# Reshaping a nanobody interface, swap by swap

The target is a DUF3572 domain-containing protein from Hyphomicrobiales: MALLRGKSSLTKQEAEMIGVAGLSYLASDPERIGRFLAVTGLGPENVRAAARDPSFLPALLDHLLANEKELVAFAEEMNLDPARVRTARDVLSPPVVL

The starting binder is a nanobody (VHH): QVQLQESGGGLVQAGGSLRLSCAASGHTSSLNAMGWFRQAPGKEREFVGAIFLEFDYTSYADSVKDRFTISRDNAKNTVYLEMNNLKPEDTAVYYCAALDKSNKGGLSLDNFNYWGQGTQVTVSS

Structure prediction before any mutation:
């Protein structure tokens, strides 16, 4: 059983690395990336430019988080606790005032 | 297996600009990301910025993000740090660093596998 990195926070840079890993995970399989691109309306040629938008990685992580089978597969491939993917998504959002 | 060589450091006046280069050699196809860290005297090494090589996604520390730009020349295996509007507090040794694709257990920037020797940047008032 992999040791859970049960720390409650990530740096912004760590969260971004998880987000970029998520993009690589999706891009490795035409069906995976195709579903994401269909939802976002992007073509594959636009991904680099779209990745510069601060909403891009949060949206990609939301896509993974919305499908538990895919989330678990991504987390397993990256040797990550699925909970850290949620943490990364939250870190990449703007601060929320209660 | 990967060697990193920084260049372009020097003395510059506050408000000025400087461009650092980091040339990678060796097994560079194994790299996931390249980036920059800096260390001022008496301080811990801190993240400046990085570029993820597959999609050219760039990330910056908040203290530099509207002043510094990372770019790369894939044909030369070289990453650049363009530093504008420099301040005395930017004075530090700047290190190039690279993350290997094989490092699946660590996506944190603390897991950078390869480091250059550093290049001095001094910003005078």
């Amino acid at each position: 059983m992999a040791l859970l990195r049960g720390k409650s926070s990530l740096t912004k840079q760590e969260a971004e690395m998880i987000g970029v890993a998520g993009l690589s995970y999706l891009a490795s399989d035409p069906e995976r990336i195709g579903r994401f691109l269909a939802v976002t309306g992007l073509g594959p040629e636009n991904v680099r430019a779209a990745a510069r938008d601060p909403s891009f990685l949060p949206a990609l992580l939301d896509h993974l988080l919305a499908n538990e089978k895919e989330l678990v597969a991504f987390a397993e491939e990256m040797n990550l606790d699925p909970a850290r993917v949620r943490t990364a998504r939250d870190v990449l959002s703007p601060p929320v005032v209660l | 297996q990967v060697q990193l060589q920084e260049s372009g450091g020097g003395l510059v006046q506050a408000g000025g600009s400087l461009r650092l280069s980091c040339a990678a050699s060796g097994h560079t196809s194994s790299l996931n990301a390249m980036g920059w860290f800096r260390q001022a005297p008496g301080k811990e090494r801190e993240f400046v910025g990085a570029i993820f090589l597959e999609f050219d996604y760039t990330s910056y520390a908040d203290s530099v993000k509207d002043r510094f730009t990372i770019s790369r020349d894939n044909a030369k295996n070289t990453v650049y740090l363009e530093m504008n509007n420099l301040k005395p507090e930017d004075t530090a040794v700047y290190y190039c660093a690279a993350l290997d694709k094989s490092n699946k257990g660590g996506l944190s920037l603390d897991n950078f596998n390869y480091w250059g020797q550093g290049t001095q940047v001094t910003v005078s008032s």

All structures and effects described here are computed predictions, and real binding may differ. Residues are numbered sequentially along each chain, without an antibody numbering scheme.

The site is largely helical, and the binder first meets it mainly through CDR2. Binder F52, F55 and Y57 cover a mostly hydrophobic surface that includes target M17, V20, L23, A51 and L57, while target E16, S24 and R48 offer polar partners. Each design modifies the working design, meaning the best so far.

## 1. Y57I+L99K+G106N

Binder Y57 hydrogen-bonds to target E16 and packs against E16, V20, A51 and L57. In CDR3, L99 rests on target M17, and G106 has no steady partner. Once these swaps are made, the binder is predicted to hold the target more loosely. No reliable bound pose emerges, so the loss cannot be traced to a particular contact.

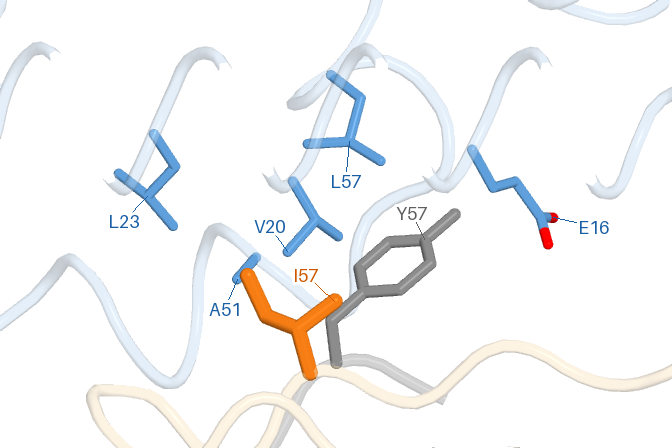
Y57I beside target E16, V20, L23, A51 and L57, with the old side chain gray, the new one orange and target residues blue. These views use one predicted model apiece and draw its polar contacts as dashes; the description keeps to bonds found in a majority of the models.

## 2. D56I

Binder D56 forms a salt bridge with target R48. The prediction for D56I is reduced affinity. The variant's placement is uncertain, but isoleucine cannot pair with a positive charge, making the lost bridge a likely cause.

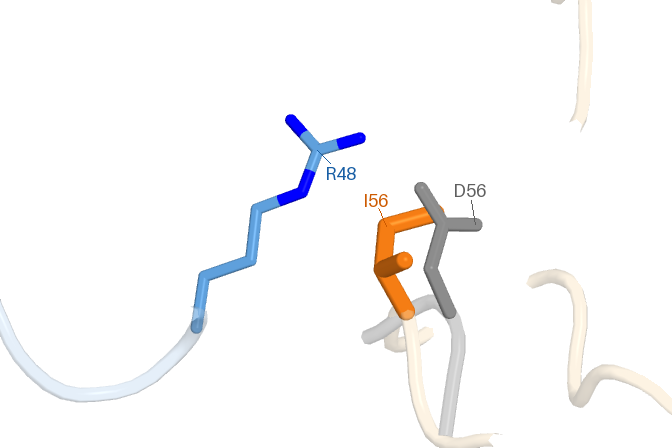
D56I beside target R48.

## 3. Y57F+S59A+L109M

Binder Y57 and S59 both hydrogen-bond to target E16, while L109 makes no lasting contact. With these swaps, modelled binding appears diminished. The pose is unresolved. Removing the hydroxyls that face E16 may be responsible, though L109M could contribute.

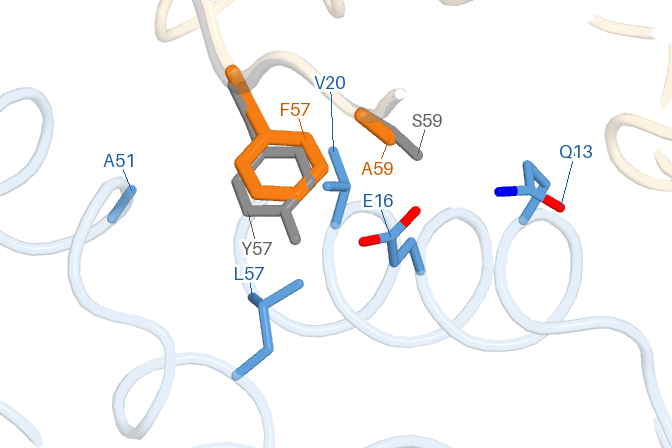
Y57F+S59A laid onto the earlier design's pose, near target Q13, E16, V20, A51 and L57.

## 4. F52Y+F55I+S59P

Binder F52 lies against target M17 and V20, F55 lies against target L23 and S24, and S59 bonds to target E16. This variant is expected to bind far less avidly than the working design. It finds no dependable pose. Proline could distort the backbone, and either aromatic swap could spoil the packing.

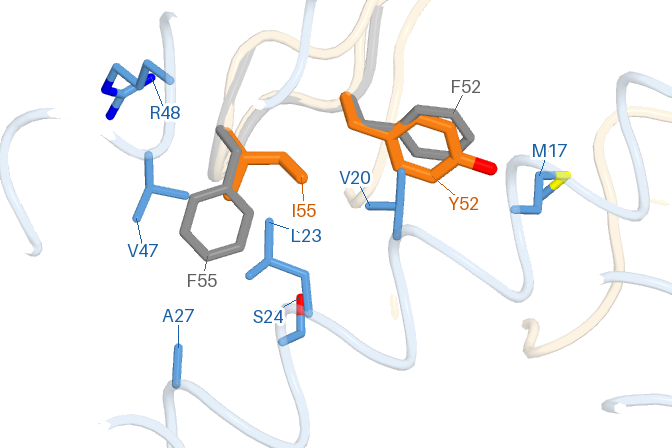
F52Y+F55I laid onto the earlier design's pose, near target M17, V20, L23 and S24.

## 5. E54D+L107Y+L109Q

Binder E54 hydrogen-bonds to target S24 and, through its backbone, to R48. Binder L107 and L109 have no consistent contacts. Against the target, these swaps make for a much worse predicted binder. Aspartate's shorter reach might matter, but with an uncertain pose and simultaneous changes, no swap can be judged individually.

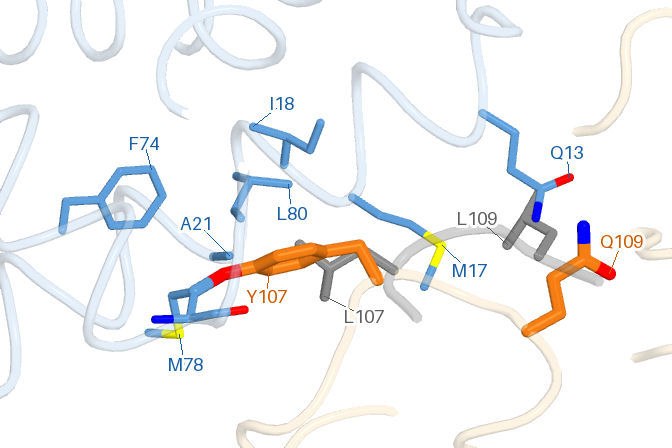
L107Y+L109Q near target Q13, M17, I18, A21, M78 and L80.

## 6. Y57F

Binder Y57 offers its hydroxyl to target E16 and its ring to the neighboring hydrophobic patch. Once phenylalanine takes its place, the binder is predicted to hold on far more loosely. The pose is unreliable, but only the hydroxyl is removed, which points to the E16 hydrogen bond. The contacts do not explain why design 3, containing the same swap, suffers less.

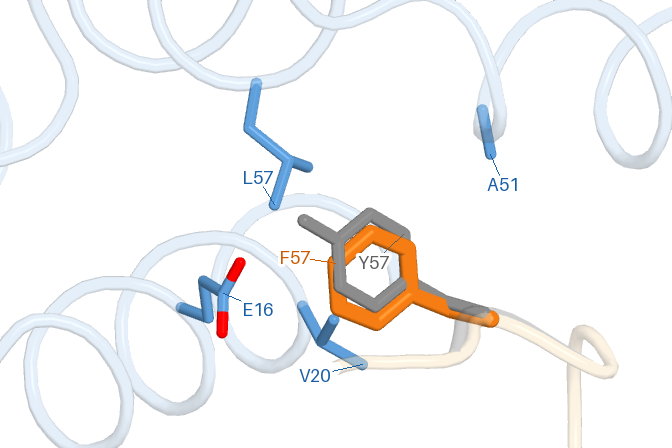
Y57F laid onto the earlier design's pose, beside target E16, V20, A51 and L57.

## 7. Y57R

Arginine replaces the binder tyrosine that touches target E16, V20, A51 and L57. The prediction marks Y57R as strongly affinity-reducing. No clear binding mode emerges. Arginine could in principle pair with E16, but a flexible, charged chain probably substitutes poorly for a ring on hydrophobic ground.

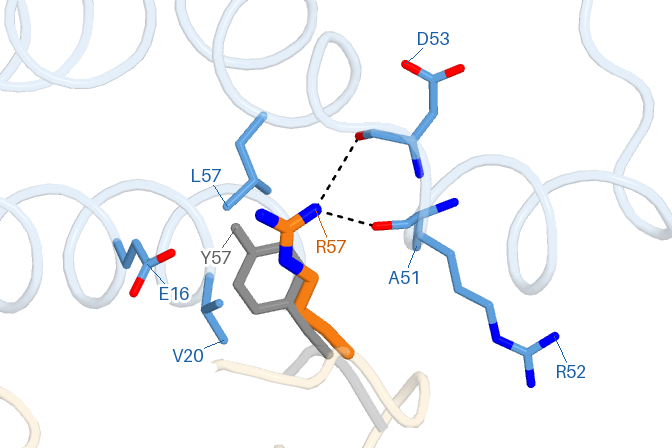
Y57R among target E16, V20, A51, R52, D53 and L57.

## 8. F55Y

This swap adds a hydroxyl to binder F55, which sits against target L23 and S24. In its presence, computed binding appears weaker. The new contacts are uncertain; the hydroxyl may lack either room or a polar partner.

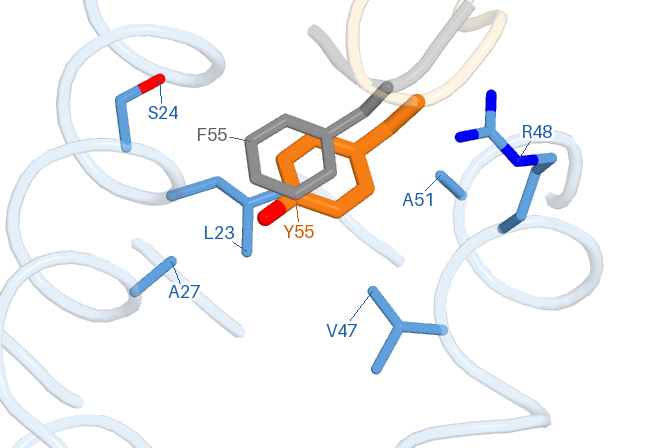
F55Y among target L23, S24, A27, V47, R48 and A51.

## 9. F55M

The same binder ring, against target L23 and S24, now becomes methionine. The variant is expected to bind much less avidly than the working design. It cannot be placed reliably. Hydrophobicity alone seems insufficient here, and the flat, rigid shape of phenylalanine may be what fits.

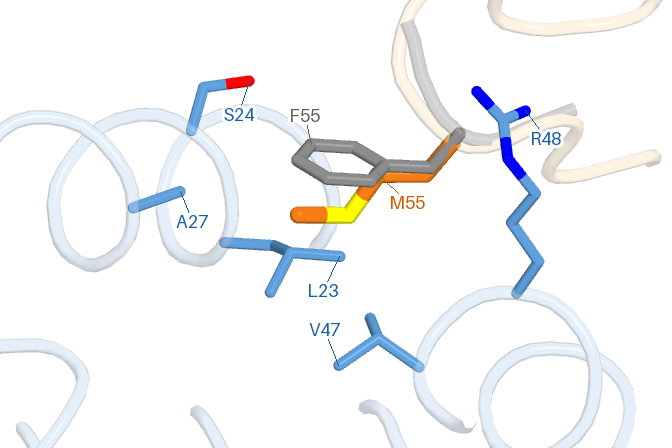
F55M laid onto the earlier design's pose, near target L23, S24, A27, V47 and R48.

## 10. Y57I+K104R+L109E

Binder Y57 engages target E16 and the patch around V20, K104 grazes target E77 and M78, and L109 has no regular partner. Together the swaps make for a worse predicted binder. The pose is unsettled. Losing tyrosine is a plausible cause given designs 6 and 7, though it is not isolated here.

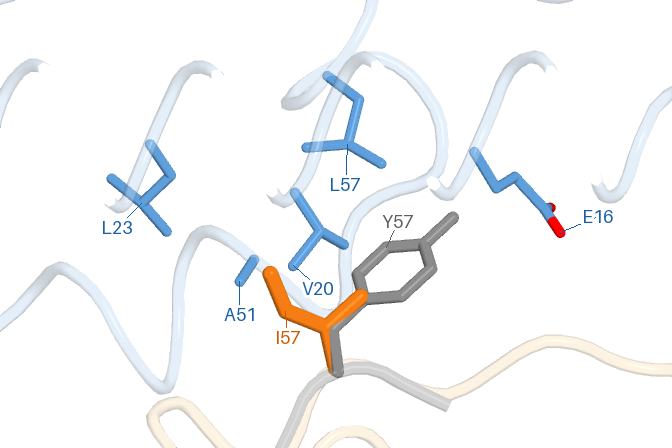
Y57I beside target E16, V20, L23, A51 and L57.

## 11. L107Y

Binder L107, in CDR3, has no steady hold on the target. Once it becomes tyrosine, the binder is predicted to grip more tightly. Y107 packs against target M17, I18, A21, M78 and L80, and binder K104 now rests on target N79. The larger ring probably reaches a hydrophobic patch that leucine leaves unused. Design 5 also contained this swap, suggesting that its companions masked the benefit. L107Y joins the working design.

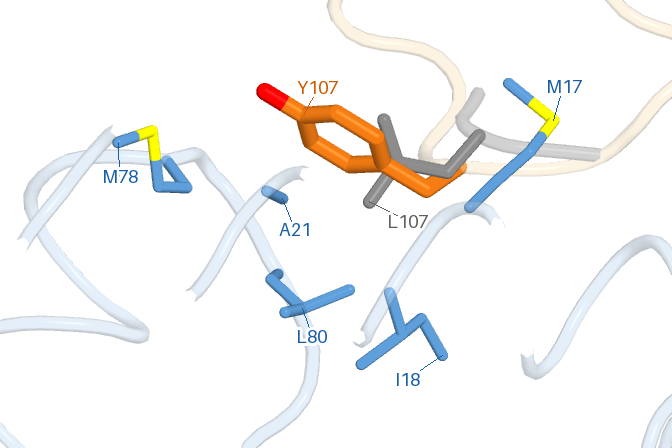
L107Y among target M17, I18, A21, M78 and L80.

## 12. F52H+K104L+Y107A

Binder F52 touches target M17 and V20, K104 contacts target N79 through packing and a backbone hydrogen bond, and Y107 covers its hydrophobic patch. With these swaps, modelled binding appears greatly diminished. No trustworthy pose remains. Alanine cannot cover what tyrosine does, which likely contributes, although the other swaps may share the blame.

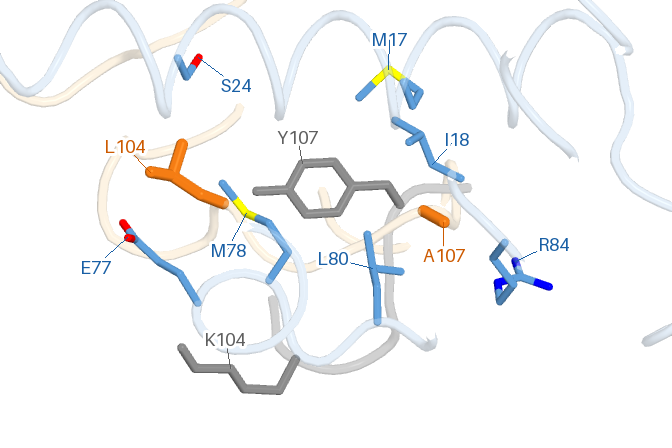
K104L+Y107A near target M17, I18, E77, M78 and L80.

## 13. L109M

In the working design, binder L109 now lies against target Q13 and M17. The binder with L109M is expected to bind far less avidly. Its placement is uncertain, and the contacts do not explain so large a loss from so conservative a swap.

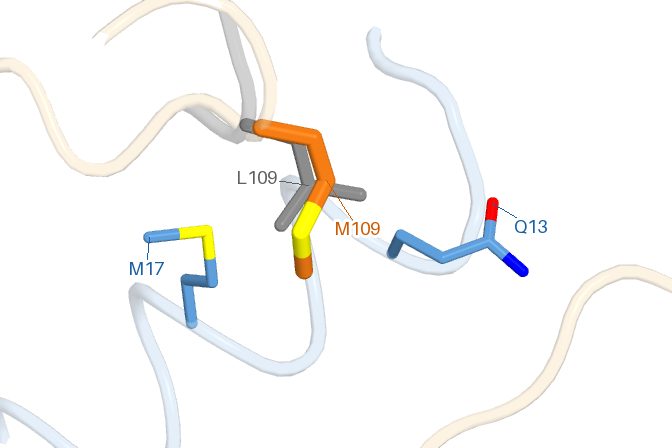
L109M beside target Q13 and M17.

## 14. Y57L

Binder Y57 still bonds to target E16 and covers V20, A51 and L57. Against the target, Y57L makes for a much poorer predicted binder. The pose is unresolved. Leucine stays hydrophobic but lacks the ring and hydroxyl, and binder Y107 apparently cannot compensate.

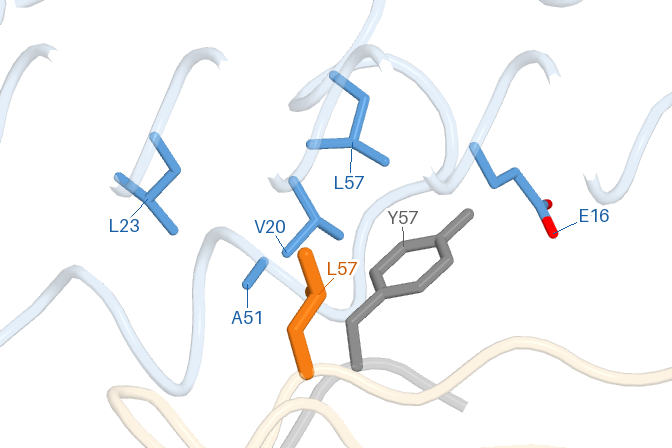
Y57L beside target E16, V20, L23, A51 and L57.

## 15. Y57V

Valine replaces the same binder tyrosine beside target E16 and V20. Once this swap is made, predicted binding is far looser. No new contacts can be assigned with confidence, but valine is probably too short to span the patch, and its side chain cannot hydrogen-bond.

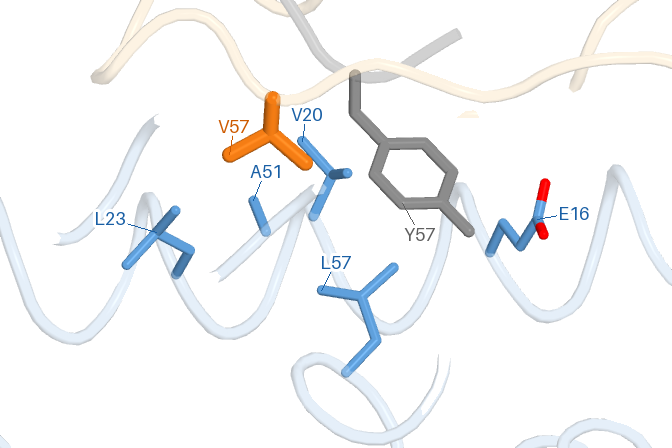
Y57V beside target E16, V20, L23, A51 and L57.

## 16. F52G+T58L+G106N

Binder F52 packs against target M17 and V20, whereas T58 and G106 lack stable partners. The prediction for this combination is enhanced affinity. G52 only brushes target V20, and L58 lightly touches target R52. N106 lies against target R84 and makes a backbone hydrogen bond to it.

Neighbors adjust too. Binder E54 gives up its bonds to target S24 and R48 and settles against A27, binder N32 gains a hydrogen bond to target S24, and binder S59 packs against target E16. Removing the bulky ring may let the loops reseat while N106 extends the interface, but no swap earns the credit alone. All three enter the working design.

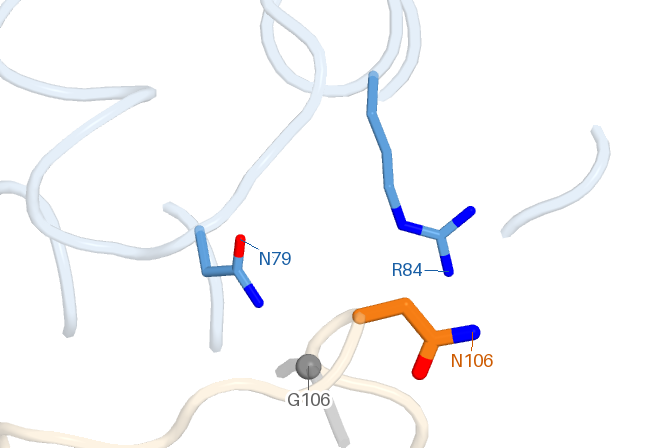
G106N beside target N79 and R84.

## 17. K104T

Binder K104 leans on target N79 and makes a backbone hydrogen bond to it. In the presence of K104T, computed binding appears sharply reduced. T104 only skims target M78 and N79, and binder N106 loses its hold on target R84, although binder L109 gains contact with target M17. The short, branched threonine may reshape CDR3, which would show how a side chain can matter even to backbone bonds.

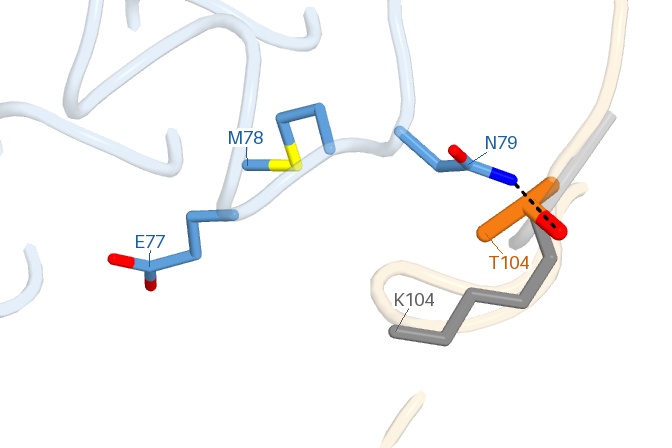
K104T near target E77, M78 and N79.

## 18. Y57I

Isoleucine now replaces binder Y57, the partner of target E16 and the patch around V20, with no accompanying swap. This variant is expected to bind less avidly than the working design. I57 packs against target V20, L23, F56 and L57 but makes no bond to E16. Hydrophobic contact apparently does not repay that loss.

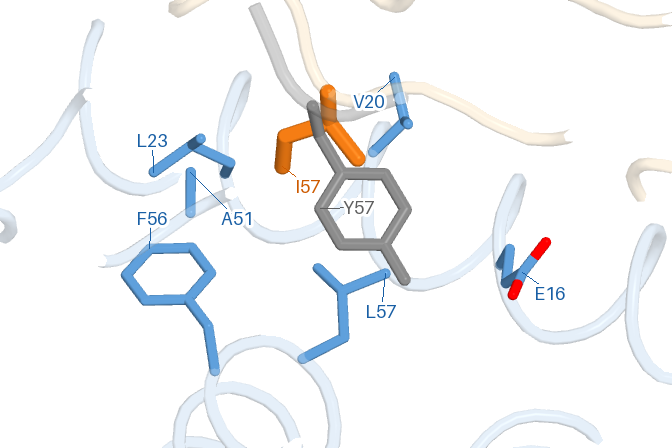
Y57I among target E16, V20, L23, A51, F56 and L57.

## 19. N32M

Binder N32, in CDR1, hydrogen-bonds to target S24. Against the target, N32M makes for a better predicted binder. M32 packs against target A21, S24 and M78, and binder Y107 gains a hydrogen bond to the backbone of target M78. Methionine probably extends the hydrophobic cluster around Y107, outweighing the lost polar bond. The swap is kept.

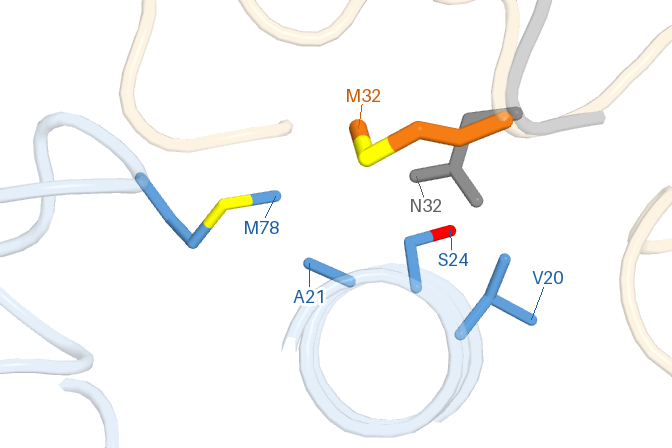
N32M near target V20, A21, S24 and M78.

## What this target wants from a binder

The best design carries N32M+F52G+T58L+G106N+L107Y. It has a confidently modelled interface and is predicted to bind far better than the start.

Its sequence is: QVQLQESGGGLVQAGGSLRLSCAASGHTSSLMAMGWFRQAPGKEREFVGAIGLEFDYLSYADSVKDRFTISRDNAKNTVYLEMNNLKPEDTAVYYCAALDKSNKGNYSLDNFNYWGQGTQVTVSS

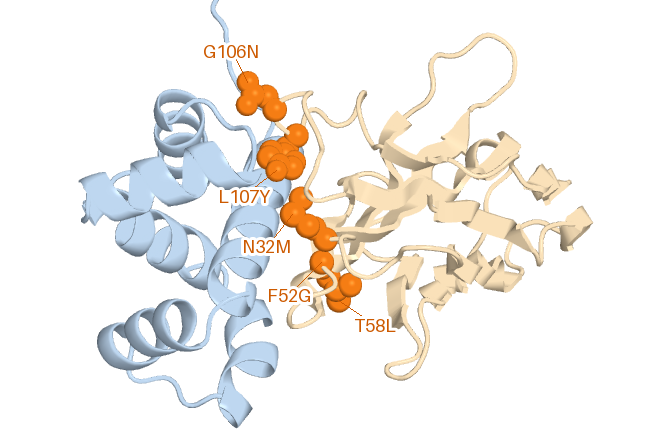
The whole final complex, with the target pale blue, the binder pale orange and side chains that differ from the start as orange spheres.

In CDR2, the predictions favor tyrosine at binder position 57, joining hydrophobic packing to a hydrogen bond with target E16. They also favor phenylalanine at 55, against target L23 and V47, and aspartate at 56, opposite target R48. Position 52 needs no ring, at least alongside T58L+G106N.

Around target A21 and M78, the predictions favor tyrosine at binder position 107 and methionine at 32. Binder N106 reaches target R84, a contact that seems to depend on keeping lysine at 104. Leucine is preferred to methionine at binder position 109.

The predictions argue against removing the charge at 56, putting threonine at 104, or replacing the rings at 55 and 57. Even close relatives fare poorly in place of those rings: the favored binder has a hydroxyl at 57 and none at 55.